Researcher: What is the target?

Modeller: It is a ryanodine receptor Ryr domain-containing protein from Catenuloplanes, possibly just one domain of it. The binder is a nanobody.

Researcher: Here is the target sequence: MSVFPIGTVAAVCHAANRALQTAIGDPRPSADIPEPWERAATEASIRAVLAGATPEELHDAWCALKVDDGWRYGPRRDPVTRTHPCLVPYDDLPEAERRKDALFHAIVRVLAGP

And the starting nanobody: QVQLQESGGGLVQAGGSLRLSCKASGIIVRSYVMTWYRQAPGKERELVALILRTGTTITVDSVKGRFTISRDNVQNTVYLEMNNLKPEDTAVYYCNAFDTVKIERYWGQGTQVTVSS

Here is the predicted structure of the unmutated complex.
Amino acid sequence: MSVFPIGTVAAVCHAANRALQTAIGDPRPSADIPEPWERAATEASIRAVLAGATPEELHDAWCALKVDDGWRYGPRRDPVTRTHPCLVPYDDLPEAERRKDALFHAIVRVLAGP
Amino acid sequence: QVQLQESGGGLVQAGGSLRLSCKASGIIVRSYVMTWYRQAPGKERELVALILRTGTTITVDSVKGRFTISRDNVQNTVYLEMNNLKPEDTAVYYCNAFDTVKIERYWGQGTQVTVSS
Repeated sequence: MSVFPIGTVAAVCHAANRALQTAIGDPRPSADIPEPWERAATEASIRAVLAGATPEELHDAWCALKVDDGWRYGPRRDPVTRTHPCLVPYDDLPEAERRKDALFHAIVRVLAGP
Repeated sequence: QVQLQESGGGLVQAGGSLRLSCKASGIIVRSYVMTWYRQAPGKERELVALILRTGTTITVDSVKGRFTISRDNVQNTVYLEMNNLKPEDTAVYYCNAFDTVKIERYWGQGTQVTVSS
């Protein structure tokens, strides 16, 4: 019955991701307050899910946009060198990353879905 | 060799319409994530719309309801239909193809769209 504004959904997704990172002992957890580019990326991902994107399609879109912005594969995320470990085909993603995508989809469908 | 050729740009009055085309060779557009970007003078390049391999489309809020991305797999061409054009839509529009297996991208040369007030 309730449809939340996209910015509110993005905040929930960010908080949920931080909570997951803490629970699994992620060595590089997201900051409490997302950078502007992180917020923009999250909102774009929400729009993709609402447009019917599957987790694989969401990943493909994310990769396309990152590569277009000059990012490439690297074993660690580094905004200075613009490298990211998830810039791989969807089938090569670690299971932990796929679980994060599933959580994201579930949150978006509940809060912003019909 | 991959080539993307944009066409259909030009000068148009505010409120008018244009249809951009991106004809591809060396790839099959259905197998790629196809994207339209635009860049106004002195501005950073910005996403306009994309179409995923399954046909799912994503359009940014600033042009939602006015611009539509589509794909013709027989003609191996991606389109951007632009309606109710505004002066702020003035930019060079670029077609982009992204290979989800190789994690590689290809750019077109761009086509100028100028919207007069």

Where is the site?

Modeller: It spans a helical stretch of the target from R47 to D68, including a short loop at G52 and A53, plus another loop at L87 to P89. Numbering runs sequentially along each chain, without an antibody scheme. All structures and binding effects here are computed, and none has been tested by experiment.

Researcher: Take the nanobody mutations L52R and F98W. L52 in CDR2 lies against the target's E57 and A61, and F98 in CDR3 against C63, A64 and V67. What happens?

Modeller: The variant is predicted to bind much more weakly, and has no reliable pose. Both replacements are larger and may crowd the helix, but their effects cannot be separated.

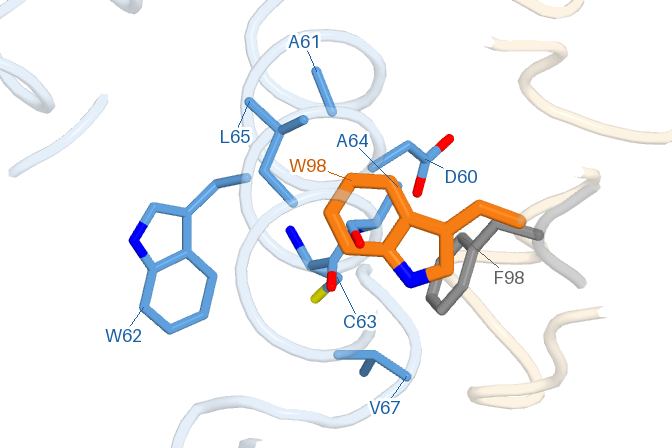
F98W, with the variant laid onto the earlier design's pose near target C63, A64 and V67, showing the old side chain in gray, the new in orange and target residues in blue. These views use one predicted model apiece and draw its polar contacts as dashes; some don't hold up in repeat predictions, and the text doesn't count them.

Researcher: What about I58F with I103M? In CDR2, I58 touches the target's A48, while I103 in CDR3 rests on its L87, V88 and P89.

Modeller: The pair is predicted to be harmless but no help, so the parent sequence, meaning the best so far, stays. F58 has no consistent contact, while M103 keeps the loop and adds target C63. That patch seems to accept a flexible hydrophobic chain.

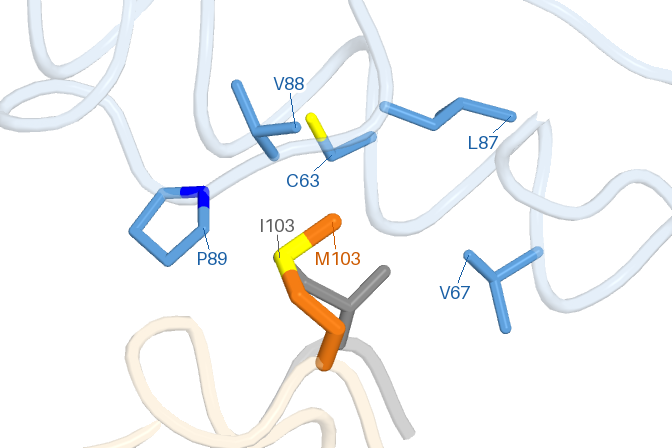
I103M beside target C63, L87, V88 and P89.

Researcher: V33 in CDR1 touches target A64, as F98 does. How do V33Y and F98L fare?

Modeller: The predicted effect is strongly negative, and the binder's placement becomes uncertain. Tyrosine may be too bulky beside A64, or leucine may fit less well than a flat ring.

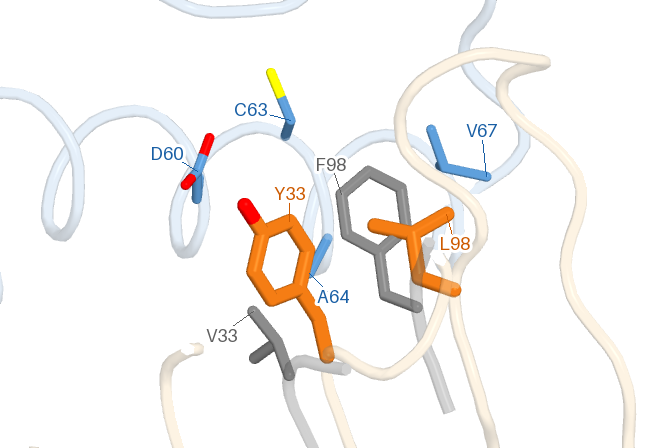
V33Y and F98L near target D60, C63, A64 and V67.

Researcher: Suppose L52F puts a ring on the target's E57 and A61, while F98I removes the one over C63, A64 and V67?

Modeller: That variant is predicted to bind far worse, with no dependable pose. Both positions stay hydrophobic, which suggests that shape matters at one or both.

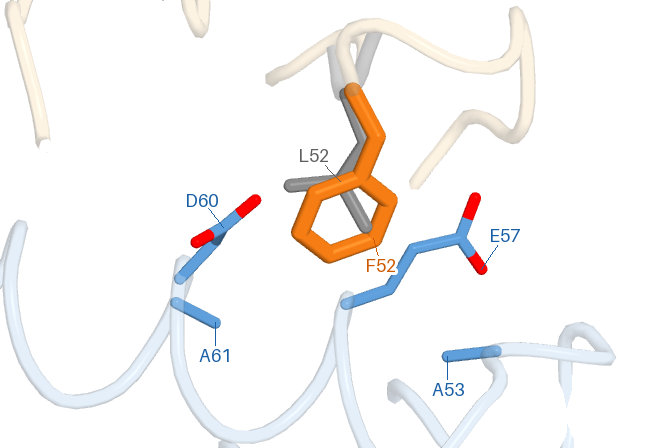
L52F near target E57 and A61.

Researcher: In CDR3, R105 and F98 share the target's V67. What do F98W and R105W do?

Modeller: They are predicted to be very harmful together. No convincing pose emerges, perhaps because two large rings cannot fit around the same part of the helix.

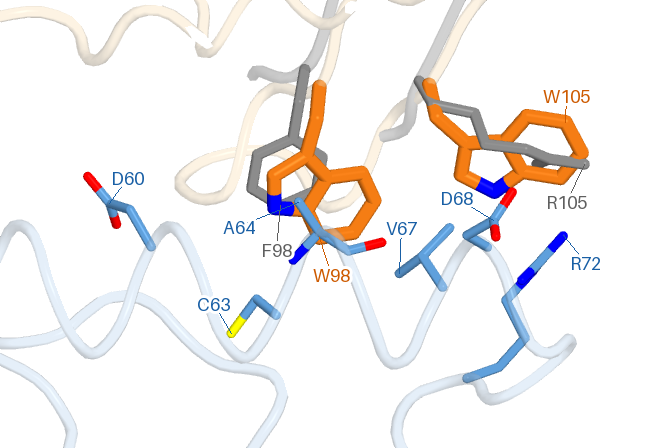
F98W and R105W near target A64, V67 and D68.

Researcher: And R53W alone? This CDR2 arginine forms salt bridges with the target's E56 and D60.

Modeller: Predicted binding is much weaker. W53 lies against target E57, and binder T56 gains a contact with target A53. Neutral, bulky tryptophan cannot pair with the acids and probably suits this charged edge poorly.

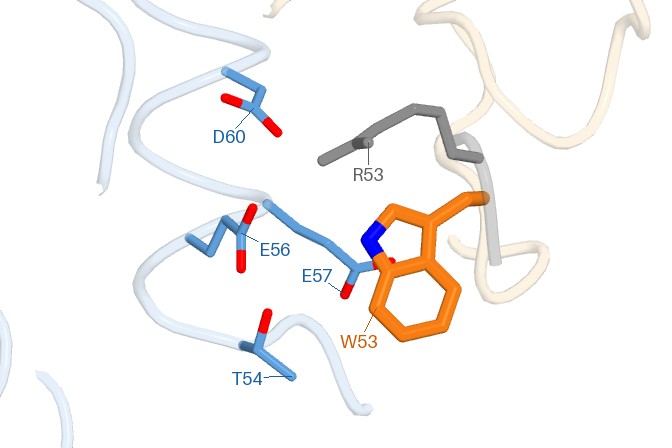
R53W near target E56, E57 and D60.

Researcher: What if F98W, over target C63, A64 and V67, comes with R105K, which keeps the positive charge beside V67?

Modeller: The predicted effect is again strongly negative, without a trustworthy pose. W98 has now fared badly with three different partners, making it the likely cause, though it never appears alone.

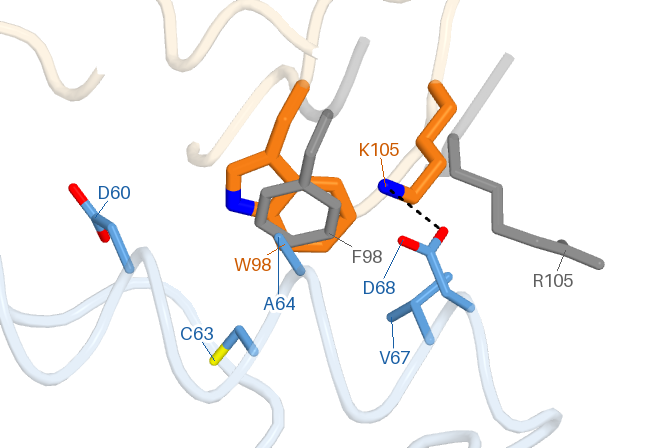
F98W and R105K near target A64, V67 and D68.

Researcher: How about V101R and R105S in CDR3? V101 only grazes the target's P89, and R105 leans on V67.

Modeller: This variant is predicted to bind more tightly and becomes the parent sequence. R101 still only brushes P89, but S105 hydrogen-bonds to target D68, joining binder Y37, R45 and N96 around that residue. A short hydroxyl side chain suits a carboxylate and could explain the gain, although neither mutation is isolated.

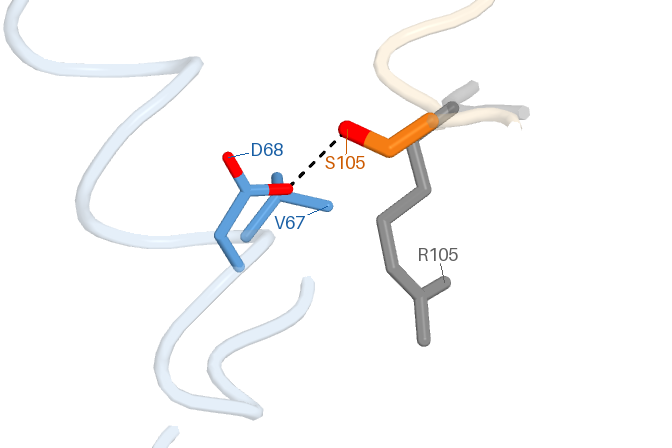
R105S beside target V67 and D68.

Researcher: From that parent, what about T56Y and F98V? T56 in CDR2 touches target A51, and F98 covers C63, A64 and V67.

Modeller: The pair is predicted to bind worse. Y56 reaches target A53 and E57 instead, and V98 retains only A64. Binder I58 also leaves target A48, and binder D61 loses its salt bridge to R47. Valine probably covers too little of the helix, and tyrosine may shift CDR2.

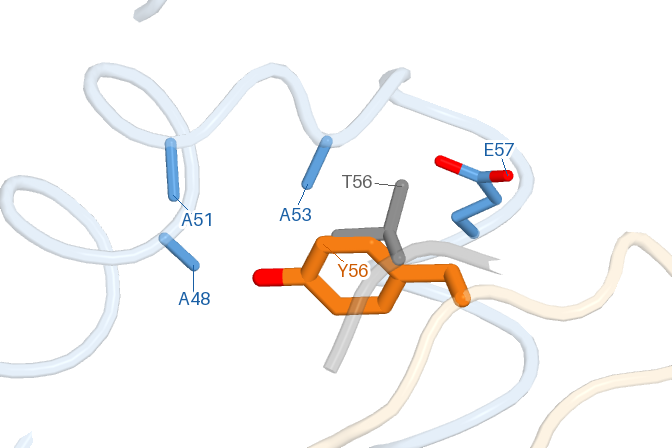
T56Y near target A48, A51, A53 and E57.

Researcher: Consider L52N, over the target's E57 and A61, with I103V, on its L87 to P89 loop.

Modeller: The predicted effect is negative. V103 keeps all three loop contacts, but N52 holds only E57. Binder L50 picks up target A61 and binder T56 hydrogen-bonds to E57, while binder R45 loses its bond to the D68 backbone. Polar asparagine seems the likelier problem, being a poor cover for alanine.

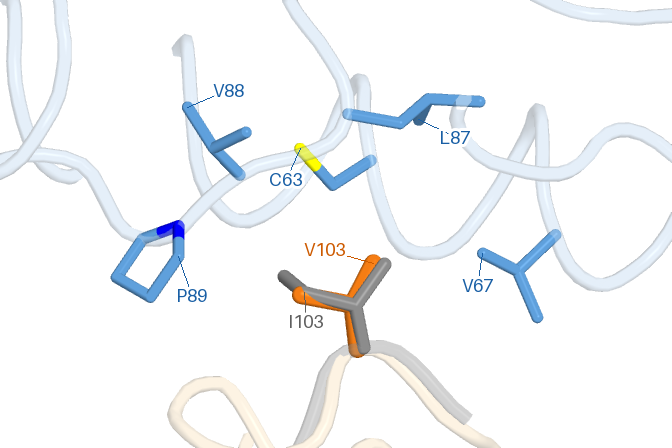
I103V beside target L87, V88 and P89.

Researcher: N96 in CDR3 hydrogen-bonds to target D68, and F98 sits on C63, A64 and V67. What comes of N96K and F98R?

Modeller: They are predicted to be very harmful, leaving the pose unresolved. Lysine could in principle pair with D68, but it may be too long here, and arginine would bring charge to a nonpolar patch.

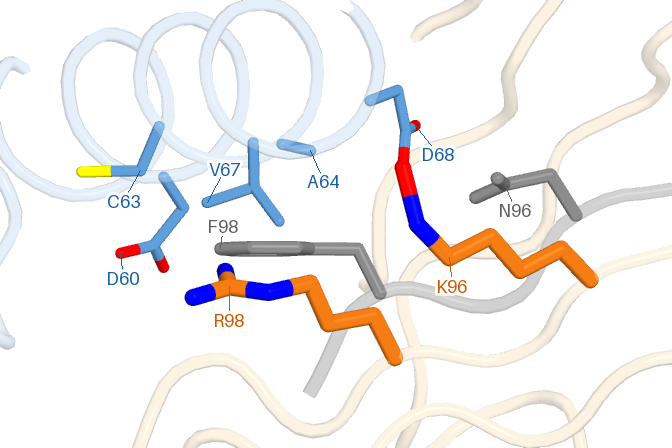
N96K and F98R near target C63, A64, V67 and D68.

Researcher: What of T54I and T59S in CDR2? Binder T54 packs against and hydrogen-bonds to target E57, while T59 just skims R47.

Modeller: Predicted binding is about the same, and the parent stays. I54 keeps the packing without the hydrogen bond, S59 has no lasting contact, and binder D61 loses its salt bridge to R47. Those polar links may add little, perhaps because water competes for them.

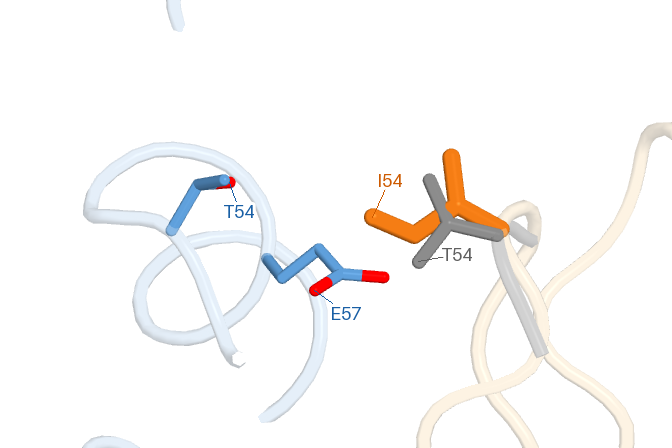
Binder mutation T54I near target T54 and E57.

Researcher: How do T56L and N96D do? Binder T56 touches target A51, and N96 bonds to D68.

Modeller: The variant is predicted to bind more weakly. L56 spreads over target A51, G52 and A53, but D96 puts a negative charge close to D68. Repulsion plausibly outweighs any benefit from the added packing.

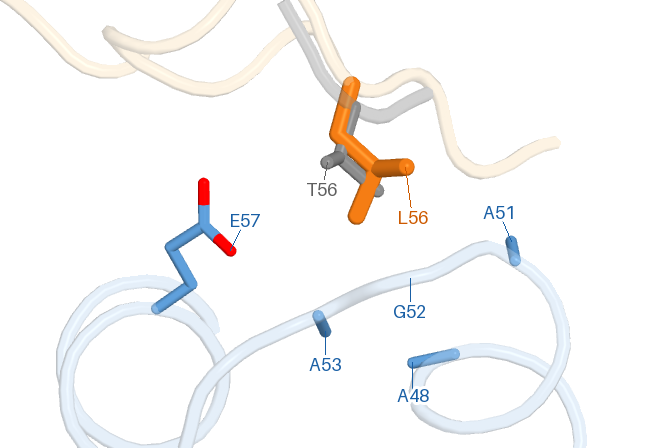
T56L beside target A51, G52 and A53.

Researcher: And T56V by itself, at that same contact with target A51?

Modeller: It is predicted to bind better and joins V101R and R105S in the parent sequence. V56 contacts target A48, A51, G52 and A53, and binder T54 gains a backbone hydrogen bond to E57. Valine keeps threonine's branched shape but swaps the hydroxyl for a methyl, which likely suits this alanine-rich corner.

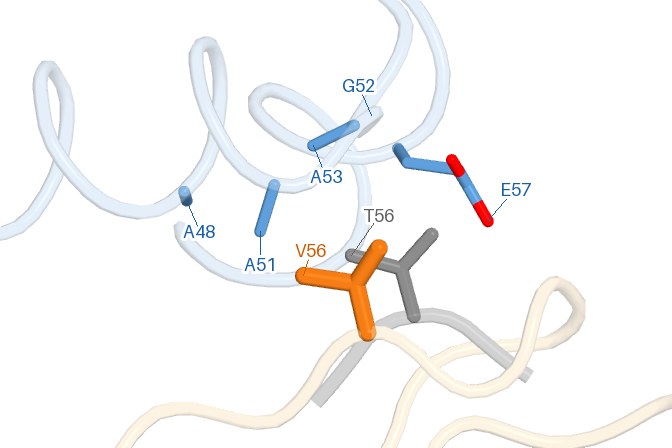
T56V beside target A48, A51, G52 and A53.

Researcher: What does F98R do alone, replacing the ring on target C63, A64 and V67?

Modeller: The predicted effect is strongly negative, with no well-defined pose. Here position 98 alone is responsible, probably because a long, charged chain cannot substitute for a ring on a hydrophobic surface.

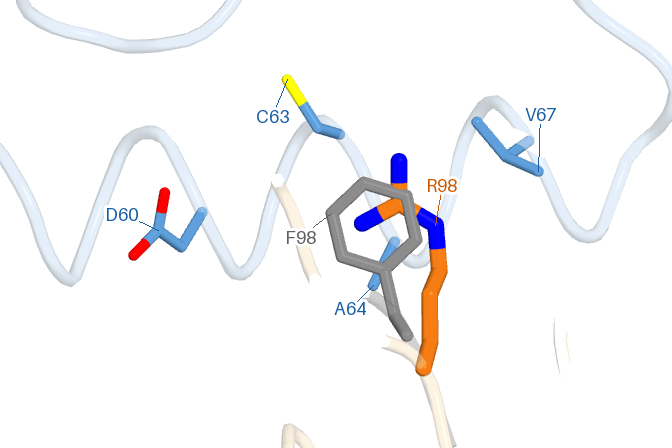
F98R near target C63, A64 and V67.

Researcher: T100 in CDR3 rests against the target's D60. How does T100V compare?

Modeller: It is predicted to be harmless, with no gain to carry forward. V100 keeps the D60 contact, so the hydroxyl appears dispensable. Unlike at position 56, the neighbor is an acid, offering little hydrophobic reward.

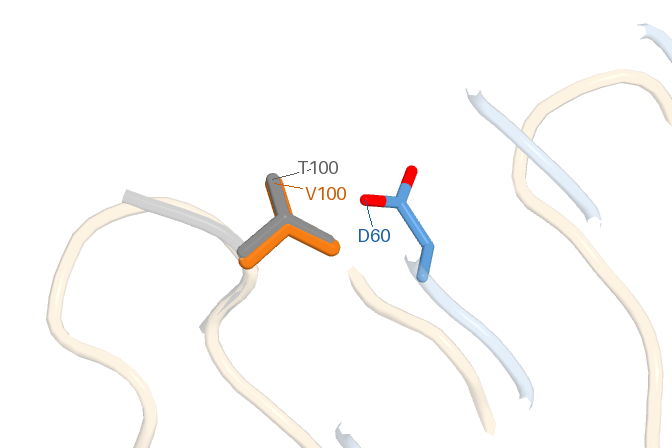
T100V beside target D60.

Researcher: What about R53K with F98H? In this parent, binder R53 only brushes target E57, while F98 still covers C63, A64 and V67.

Modeller: The predicted effect is neutral, so the parent stands. K53 lightly touches target E57 and D60, and binder V56 loses A48. H98 keeps all three contacts, suggesting that a flat ring of modest size is what fits. Lysine preserves the charge at 53, though with the earlier salt bridges already absent, contacts alone do not settle that position's role.

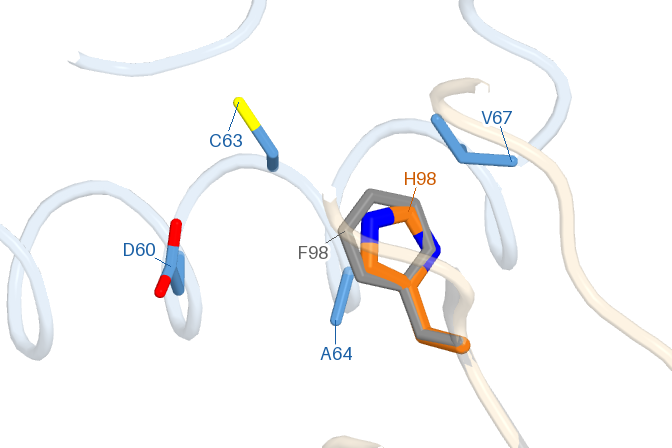
F98H beside target C63, A64 and V67.

Researcher: And F98H, on those same three residues, with I58H, where isoleucine touches target A48?

Modeller: This variant is predicted to bind about as well as the parent and is not kept. H98 again holds its contacts, H58 only grazes target A44, and binder R45 loses its bond to the D68 backbone. The contact with A48 seems to contribute little.

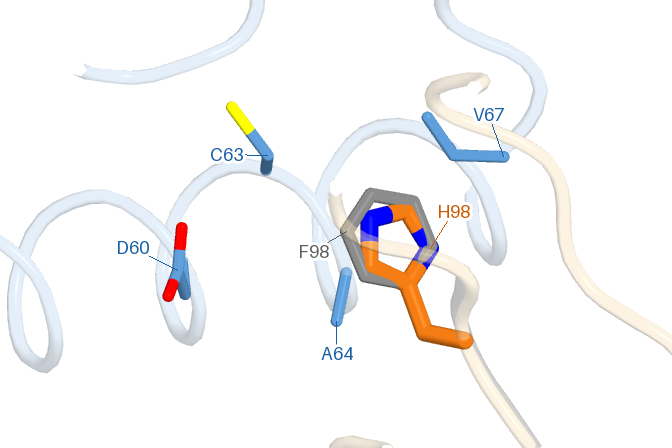
F98H near target D60, C63, A64 and V67.

Researcher: What happens with I58H and T100V, changing the contacts with target A48 and D60?

Modeller: Predicted binding is essentially unchanged, so neither is adopted. H58 again only skims target A44, and V100 stays on D60. Both positions appear tolerant of these swaps.

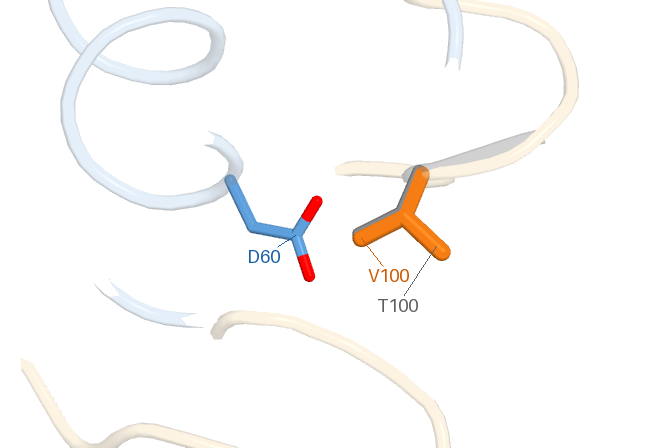
T100V against target D60.

Researcher: Which design is best overall?

Modeller: The one carrying T56V, V101R and R105S. It is predicted to bind far more tightly than the start, with a confidently modelled interface. Its sequence is: QVQLQESGGGLVQAGGSLRLSCKASGIIVRSYVMTWYRQAPGKERELVALILRTGVTITVDSVKGRFTISRDNVQNTVYLEMNNLKPEDTAVYYCNAFDTRKIESYWGQGTQVTVSS

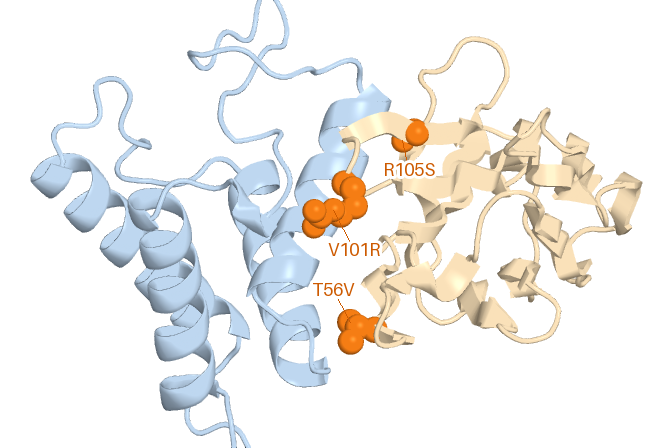
The whole final complex, with the target in pale blue, the binder in pale orange and the side chains that differ from the start as orange spheres.

Researcher: What does this target want from a binder?

Modeller: The predictions favor a modest, flat ring at binder position 98, over target C63, A64 and V67. Phenylalanine or histidine serves. Arginine is predicted to be very harmful alone, and every variant with tryptophan or an aliphatic residue there falls behind, though always with a second mutation.

Around target D68, they favor hydrogen-bond donors: binder Y37, N96 and S105, with R45 reaching the backbone and W107 packing alongside. An acid at 96 looks best avoided. At the target's A48 to A53 corner, they favor a compact hydrophobic residue at binder 56, with valine giving the only gain traced to a single mutation.

Hydrophobic side chains complete the modelled interface: binder V33 on target A64, L47 and L50 on L65, L52 on A61, and I103 on the L87 to P89 loop. Binder positions 54, 58 and 100 seem more forgiving. The predictions favor keeping arginine or lysine rather than tryptophan at 53, and, more tentatively, avoiding added bulk at 33 and 52.